# Substitutions in a minibinder against Cmr5

The target is the bacterial CRISPR type III-B/RAMP module-associated protein Cmr5: MISQDCQRAQRAYARVTARIGGESTDKYKSFALGFPALVHSCGLAQAIAYAQAKALPEYRKDLAYVVTKEMDIETLAQKARTAELPEYRRLTRDVISAASWIKRYVEAFFEKPEEGTDE

The starting binder has 87 residues: FDFEDFENFGDFFEFFRKGSPEAIKLFLDLVDKVEEKMGFEDFMKLIENFEEFDEEDNFEKFLQKLVDNGFEDLVEEMFEEFEKLIQ

Predicted starting complex, target first:
Amino acid sequence: MISQDCQRAQRAYARVTARIGGESTDKYKSFALGFPALVHSCGLAQAIAYAQAKALPEYRKDLAYVVTKEMDIETLAQKARTAELPEYRRLTRDVISAASWIKRYVEAFFEKPEEGTDE
Amino acid sequence: FDFEDFENFGDFFEFFRKGSPEAIKLFLDLVDKVEEKMGFEDFMKLIENFEEFDEEDNFEKFLQKLVDNGFEDLVEEMFEEFEKLIQ
Repeated sequence: MISQDCQRAQRAYARVTARIGGESTDKYKSFALGFPALVHSCGLAQAIAYAQAKALPEYRKDLAYVVTKEMDIETLAQKARTAELPEYRRLTRDVISAASWIKRYVEAFFEKPEEGTDE
Repeated sequence: FDFEDFENFGDFFEFFRKGSPEAIKLFLDLVDKVEEKMGFEDFMKLIENFEEFDEEDNFEKFLQKLVDNGFEDLVEEMFEEFEKLIQ
């Protein structure tokens, strides 16, 4: 029995590795690096709305998939806006977990900086 | 900026957290203006390292980072718009 967090790690690994060498990986990585912190700082509903406005379609699809296999970003946004506090907090943790695994894998696999360059 | 002097900060945080259309508009308006000045990647780097678990403290820290980076006027505008919404 694999924990939900481990399952999210596996889904994030699959999605991120499938994108290695793809188009727009710089922008995907930049968004992925900051998104867990955006959820932490601004709240779930605000962060999801920001992702809908600013994230690449690929990132939005991956985030929703990693949270649960069957959720799309629009459903996630609707849940964030309508959830009572206990569900809202649970969903917030689930999204942060999913986003954090995506962040870890883009750090590991996307465009490696040339020896500490701050590109 | 002194968030202690904004007596409705707790009410503002709860309004903001619930993600009503009005709260989302205030947030996106703020962030759009910040990004216009600093750029998308610099904005994402600014917020990259929040790992605290307290939502209200994190929100205050986020706004303080904006103030520290020269966006105090924008943060004040957001609070002013919030005050109009509750009038």

The site is largely helical. Target F31, G34, L38, C42 and Y50 offer surface for nonpolar packing, alongside the more polar H40, S41, Q46 and K54. The binder meets them with four helices and a loop.

All structures and changes in binding described here are computed predictions, not laboratory measurements. Each design is made from the template, the best design so far, and compared with it. Substitutions always refer to the binder.

## F16I, D32Q and E55K

Is predicted binding lower or higher after F16I, D32Q and E55K? Neither; it is essentially the same, and the template stays.

In helix 1, I16 keeps phenylalanine's packing and backbone hydrogen bond with target Q46. In helix 2, uncharged Q32 gives up the salt bridge to target K54, while position 55 has little contact to lose. Binder R17 also loses its backbone hydrogen bond to target Y88. Neither lost bond appears essential.

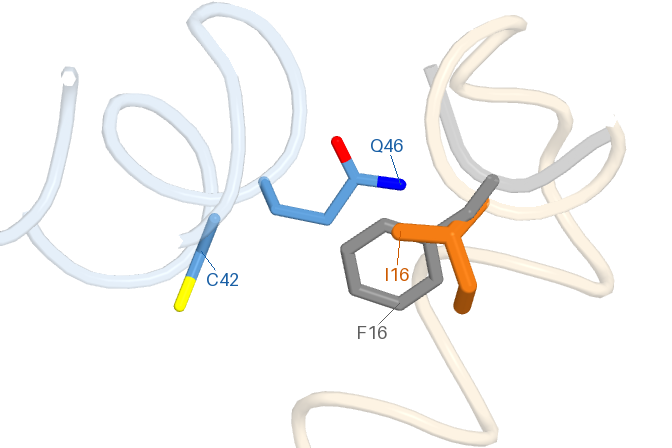
F16I is shown with the old side chain gray, the new one orange, and target C42 and Q46 blue. In every panel, a dashed line is a polar contact in that particular model; the text follows the consensus of the predictions, so the two can differ.

## F27Y, E51K and F59V

Do F27Y, E51K and F59V reduce affinity for the target? Yes, predicted affinity falls sharply, and the design is dropped.

The binder can no longer be placed reliably, so only the old contacts offer clues. F27 in helix 2 lies against target C42, Q46 and Y50, where an added hydroxyl may be costly to bury. Binder F59 makes a backbone hydrogen bond with target S41, and E51 has no lasting contact. F27Y is a plausible cause, but it is not isolated.

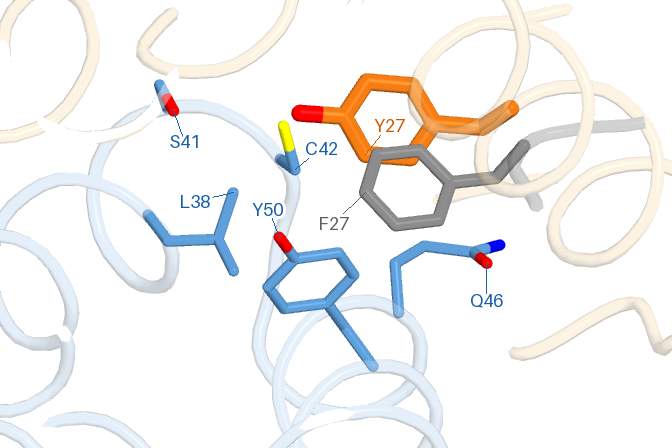
F27Y is laid onto the earlier design's pose, beside target L38, S41, C42, Q46 and Y50.

## G19T, E35P and I47V

Are G19T, E35P and I47V neutral as far as binding goes? No, they are predicted to be highly detrimental, and the template stands.

Binder E35 normally packs against target Y50, hydrogen-bonds to it and pairs with target K54. Proline cannot make those polar bonds and may distort helix 2, which could explain why no dependable arrangement emerges. Changes at binder G19, in a loop, and I47, against target L38, may contribute.

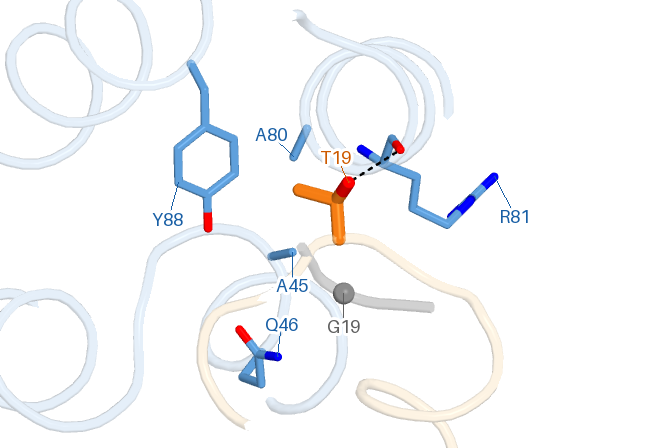
G19T appears with target A45, Q46, A80, R81 and Y88.

## G19T, V31Y and E41K

Does binding go down or up with G19T, V31Y and E41K? Down, according to the prediction, so none is kept.

Each adds contact: T19 with target A45 and R81, Y31 with target L38 as well as Y50, and K41 with target P113. However, binder E35 loses its hydrogen bond and packing with target Y50, and R17 loses its bond to target Y88. The bulky tyrosine may displace E35, one helical turn away. New contacts need not repay those they disturb.

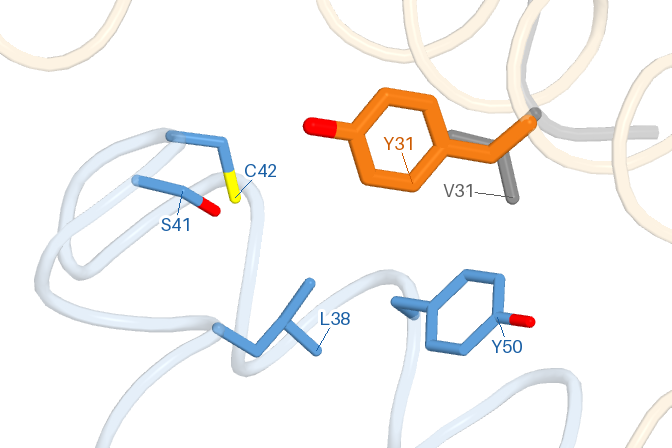
V31Y is drawn among target L38, S41, C42 and Y50.

## F40L

Does F40L weaken affinity? Yes, computed affinity decreases, and the template keeps phenylalanine.

F40 in helix 3 rests against target F31, whereas the smaller leucine only grazes target F31 and Y50. Binder I24 also loses its packing with target R81. The likely cost is giving up an aromatic contact with nothing to replace it.

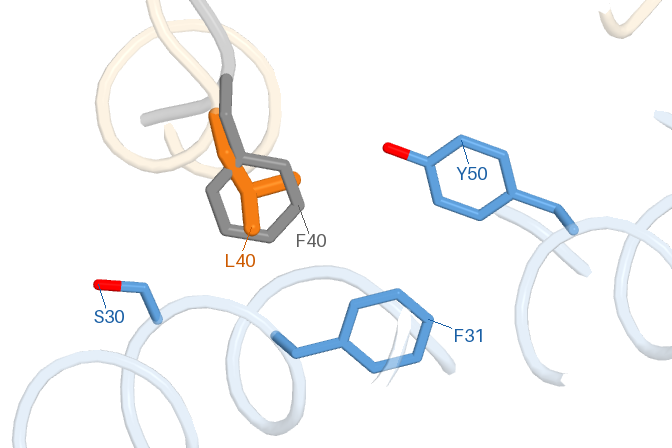
F40L is shown near target S30, F31 and Y50.

## A23N, E41I and N58D

Is the combination of A23N, E41I and N58D neutral for binding? Yes, it is predicted to be neutral, and it is not adopted.

Positions 23 and 41 still only brush target Q46 and S30, respectively, and D58 in helix 4 sits against target S41 as asparagine does. Elsewhere, binder F27 gains target L38, while R17 comes near the like-charged target R89. Small gains and losses may cancel.

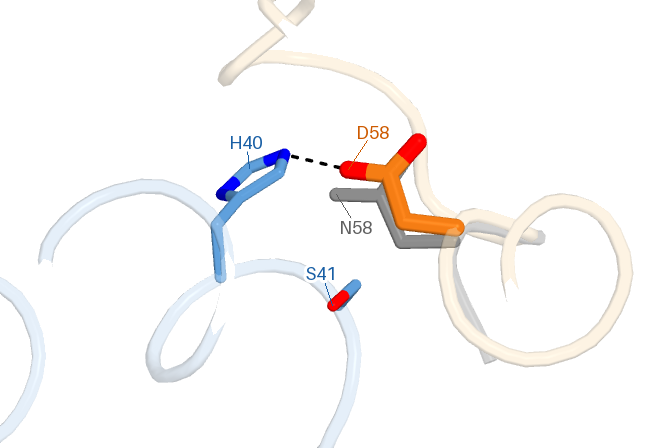
N58D appears beside target H40 and S41.

## R17W, E35Q and F62L

Is binding weaker or stronger after R17W, E35Q and F62L? It is predicted to be weaker, leaving the template in place.

The new contacts are too uncertain to read. In the template, R17 lies against target Y88, E35 engages target Y50 and K54, and F62 in helix 4 covers target S41 and C42. Added bulk at 17, lost charge at 35 or a smaller side chain at 62 could each matter.

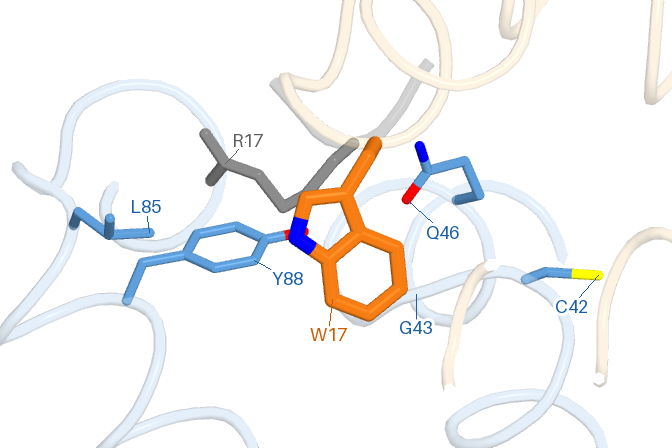
R17W is drawn with target C42, G43, Q46, L85 and Y88.

## L28P, D32N and F50L

Do L28P, D32N and F50L lower affinity? Yes, expected affinity drops steeply, and the design is discarded.

No trustworthy placement results. In the template, L28 touches target Y50, D32 pairs with target K54, and loop residue F50 meets target S41. Proline is the leading suspect, since it removes leucine's packing surface and a backbone hydrogen-bond donor within helix 2. Losing the charge at 32 is tolerated in the D32Q design.

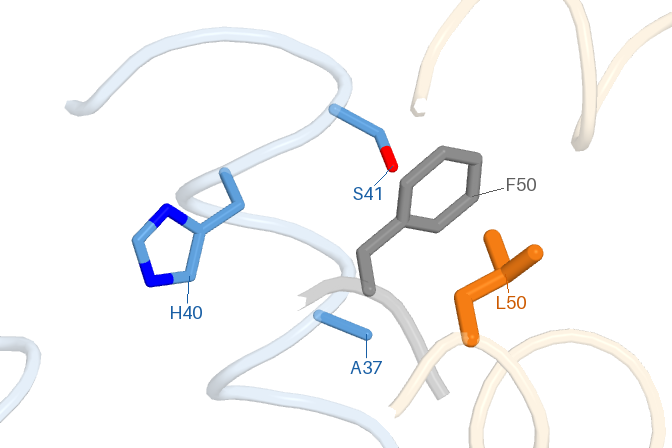
F50L is shown with target A37, H40 and S41.

## V31Y

Is V31Y alone a neutral change? No, it is detrimental to modelled binding, so valine stays.

Both side chains pack from helix 2 against target Y50, so the contacts do not explain the loss. Tyrosine may simply be too large here. The result does suggest that V31Y contributes to the earlier decline with G19T and E41K.

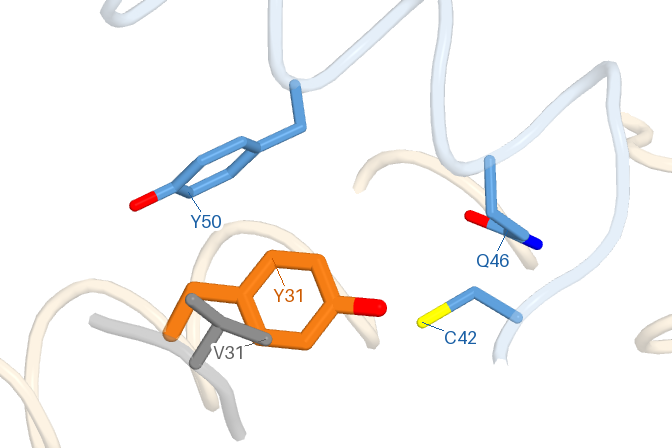
V31Y appears near target C42, Q46 and Y50.

## A23K, F50G and F62Y

Is predicted binding lower or higher after A23K, F50G and F62Y? Much lower, and the template is unchanged.

The binder's position becomes uncertain. Its F50 and F62 normally both touch target S41, with F62 also covering target C42. Glycine removes one ring and may loosen the loop, while tyrosine adds a hydroxyl that may lack a partner. A23K also puts a long, charged side chain near target Q46. These effects cannot be separated.

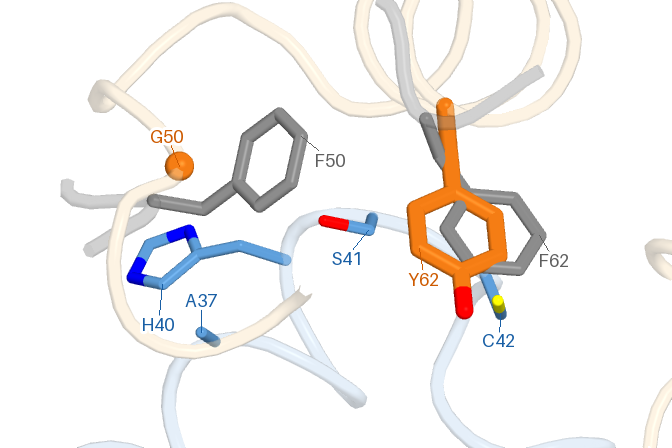
F62Y and F50G are drawn with target A37, H40, S41 and C42.

## I24M, K45D and E51M

Do I24M, K45D and E51M cost the binder affinity? Yes, the predicted loss is large, and all are left behind.

In the template, I24 in helix 2 fits against target A49 and R81, while K45 and E51 make no sustained contact. Flexible methionine may fit less well than branched isoleucine, and aspartate may destabilize the already acidic helix 3. Without a reliable complex, the cause remains open.

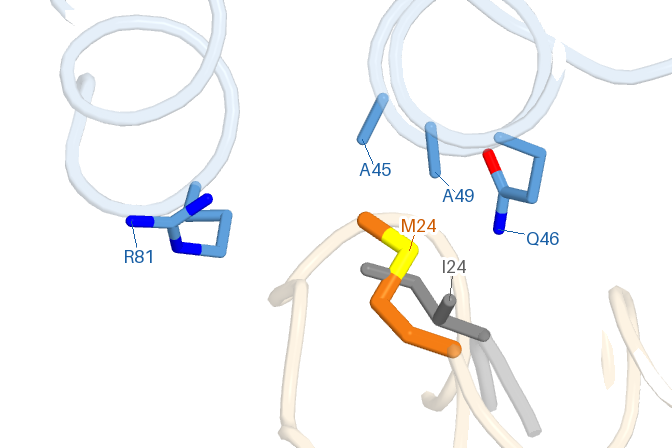
I24M is shown beside target A45, Q46, A49 and R81.

## M44Y, F50S and E51Y

Do M44Y, F50S and E51Y leave binding unaffected? No, they are predicted to harm it and are not retained.

M44 in helix 3 reaches target F31, G34 and Y50, but tyrosine keeps only G34, suggesting that a flexible chain suits this space better than a rigid ring. In the loop, S50 loses contact with target S41. Binder Y51 gains target H40, apparently without making up the difference.

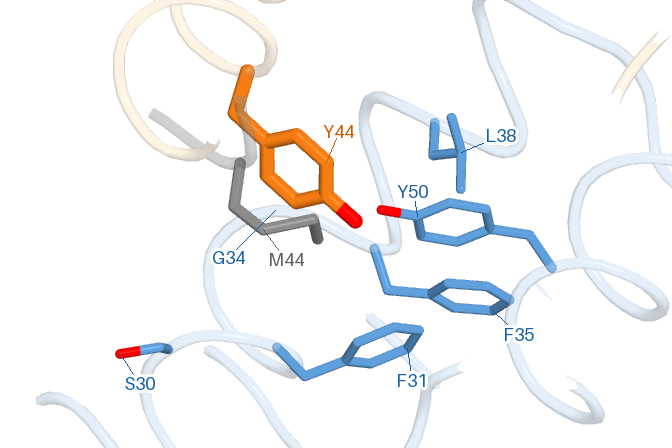
M44Y appears among target S30, F31, G34, F35, L38 and Y50.

## E52F

Does binding fall or rise with E52F? It is predicted to rise, and this design becomes the template.

Loop residue E52 makes a backbone hydrogen bond to target H40. Phenylalanine instead packs against target A37 and H40, and covering a methyl group and a ring plausibly supplies the gain. Contacts shift elsewhere too: binder I24 moves from target A49 to Q46, F16 loses its packing with target Q46, and R17 loses its bond to target Y88.

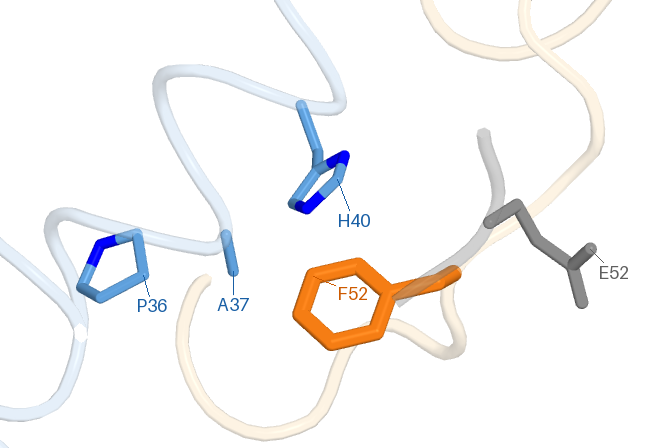
E52F is drawn beside target P36, A37 and H40.

## F40Q, N58A and F59L

Do F40Q, N58A and F59L reduce affinity? No, predicted affinity increases, and all three join E52F in the template.

Q40 trades packing against target K27 and F31 for a hydrogen bond to the backbone of target K54, which leucine's side chain cannot offer. In helix 4, A58 and L59 lose hydrogen bonds to the target backbone at H40 and S41, but both rest against S41. Binder F16 gains packing with target C42 and Q46, and F27 with target L38. The benefit may come from the new bond or this wider settling.

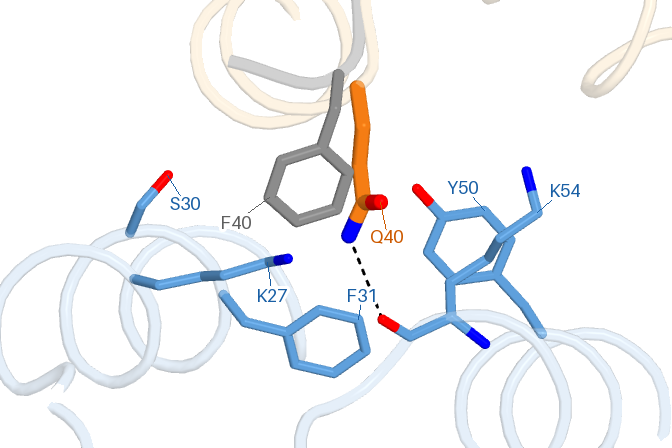
F40Q is shown with target K27, S30, F31, Y50 and K54.

## E41D, I47V and F50L

Are E41D, I47V and F50L neutral for binding? No, they are predicted to be beneficial, and the template takes all three.

In helix 3, the shorter D41 hydrogen-bonds to target S30, which glutamate only skims. V47 keeps target L38 and adds A37. Position 50 remains marginal, and binder F62 loses target S41. The helix 3 contacts may explain the gain, though neither is isolated. I47V and F50L also occur in earlier, much poorer designs, which points toward the prolines there, although the template differs.

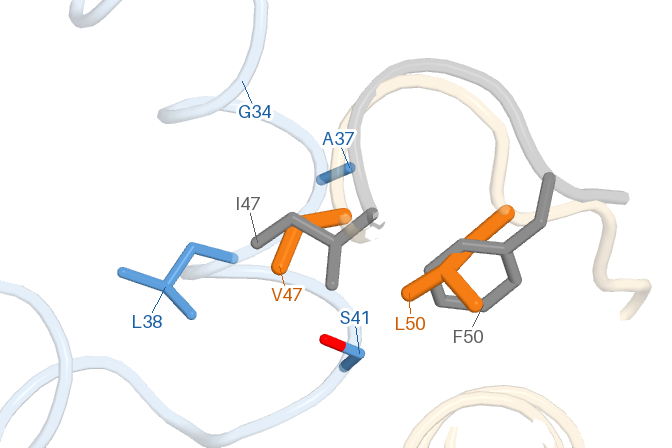
I47V and F50L appear with target G34, A37, L38 and S41.

## R17A, K18G and D32E

Is computed binding lower or higher after R17A, K18G and D32E? Neither; it is about level, so the template stays.

In helix 1, position 17 hardly reaches target Y88 with either side chain, and position 18 has no steady partner. E32 keeps its charge but loses the salt bridge to target K54, again suggesting that this pairing is dispensable.

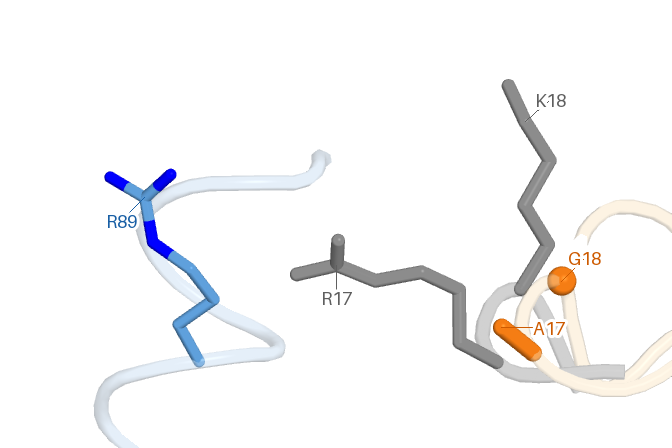
R17A and K18G are drawn with target R89.

## What Cmr5 wants from a binder

The best design carries F40Q, E41D, I47V, F50L, E52F, N58A and F59L: FDFEDFENFGDFFEFFRKGSPEAIKLFLDLVDKVEEKMGQDDFMKLVENLEFFDEEDALEKFLQKLVDNGFEDLVEEMFEEFEKLIQ

It is predicted to bind far better than the starting binder, and its interface is modelled with confidence.

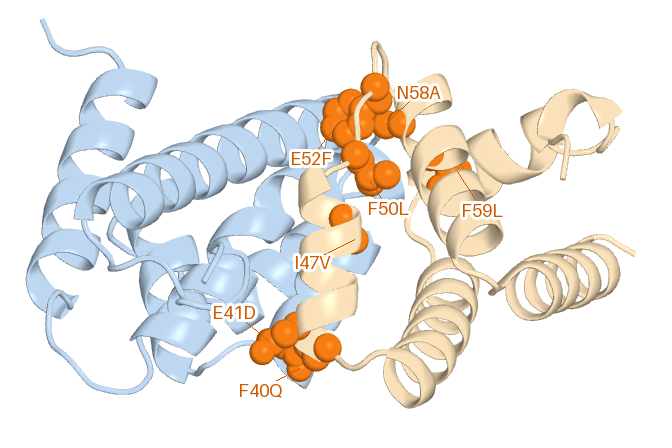
The whole final complex shows the target in pale blue and the binder in pale orange, with side chains that differ from the start as orange spheres.

The predictions favor a nonpolar center. Binder F16, I24, F27 and F62 cover the region around target C42 and Q46, while L28, V31, F43 and M44 surround target Y50. Compact valine is preferred to tyrosine at 31, flexible methionine seems to suit 44, and valine at 47 fits target A37 and L38. Phenylalanine at 52, against target A37 and H40, is the only gain traced to a single substitution.

Around that center, they favor polar side chains with partners: E35 with target Y50 and K54, Q40 with the target K54 backbone, and D41 with target S30. That evidence comes from combined substitutions, as does the support for smaller residues at 58 and 59. Binder positions 17, 18 and 32 appear more forgiving.

The predictions argue against tyrosine at 31 and leucine at 40 directly. Less directly, they discourage proline in helix 2 and tyrosine at 27, 44 or 62.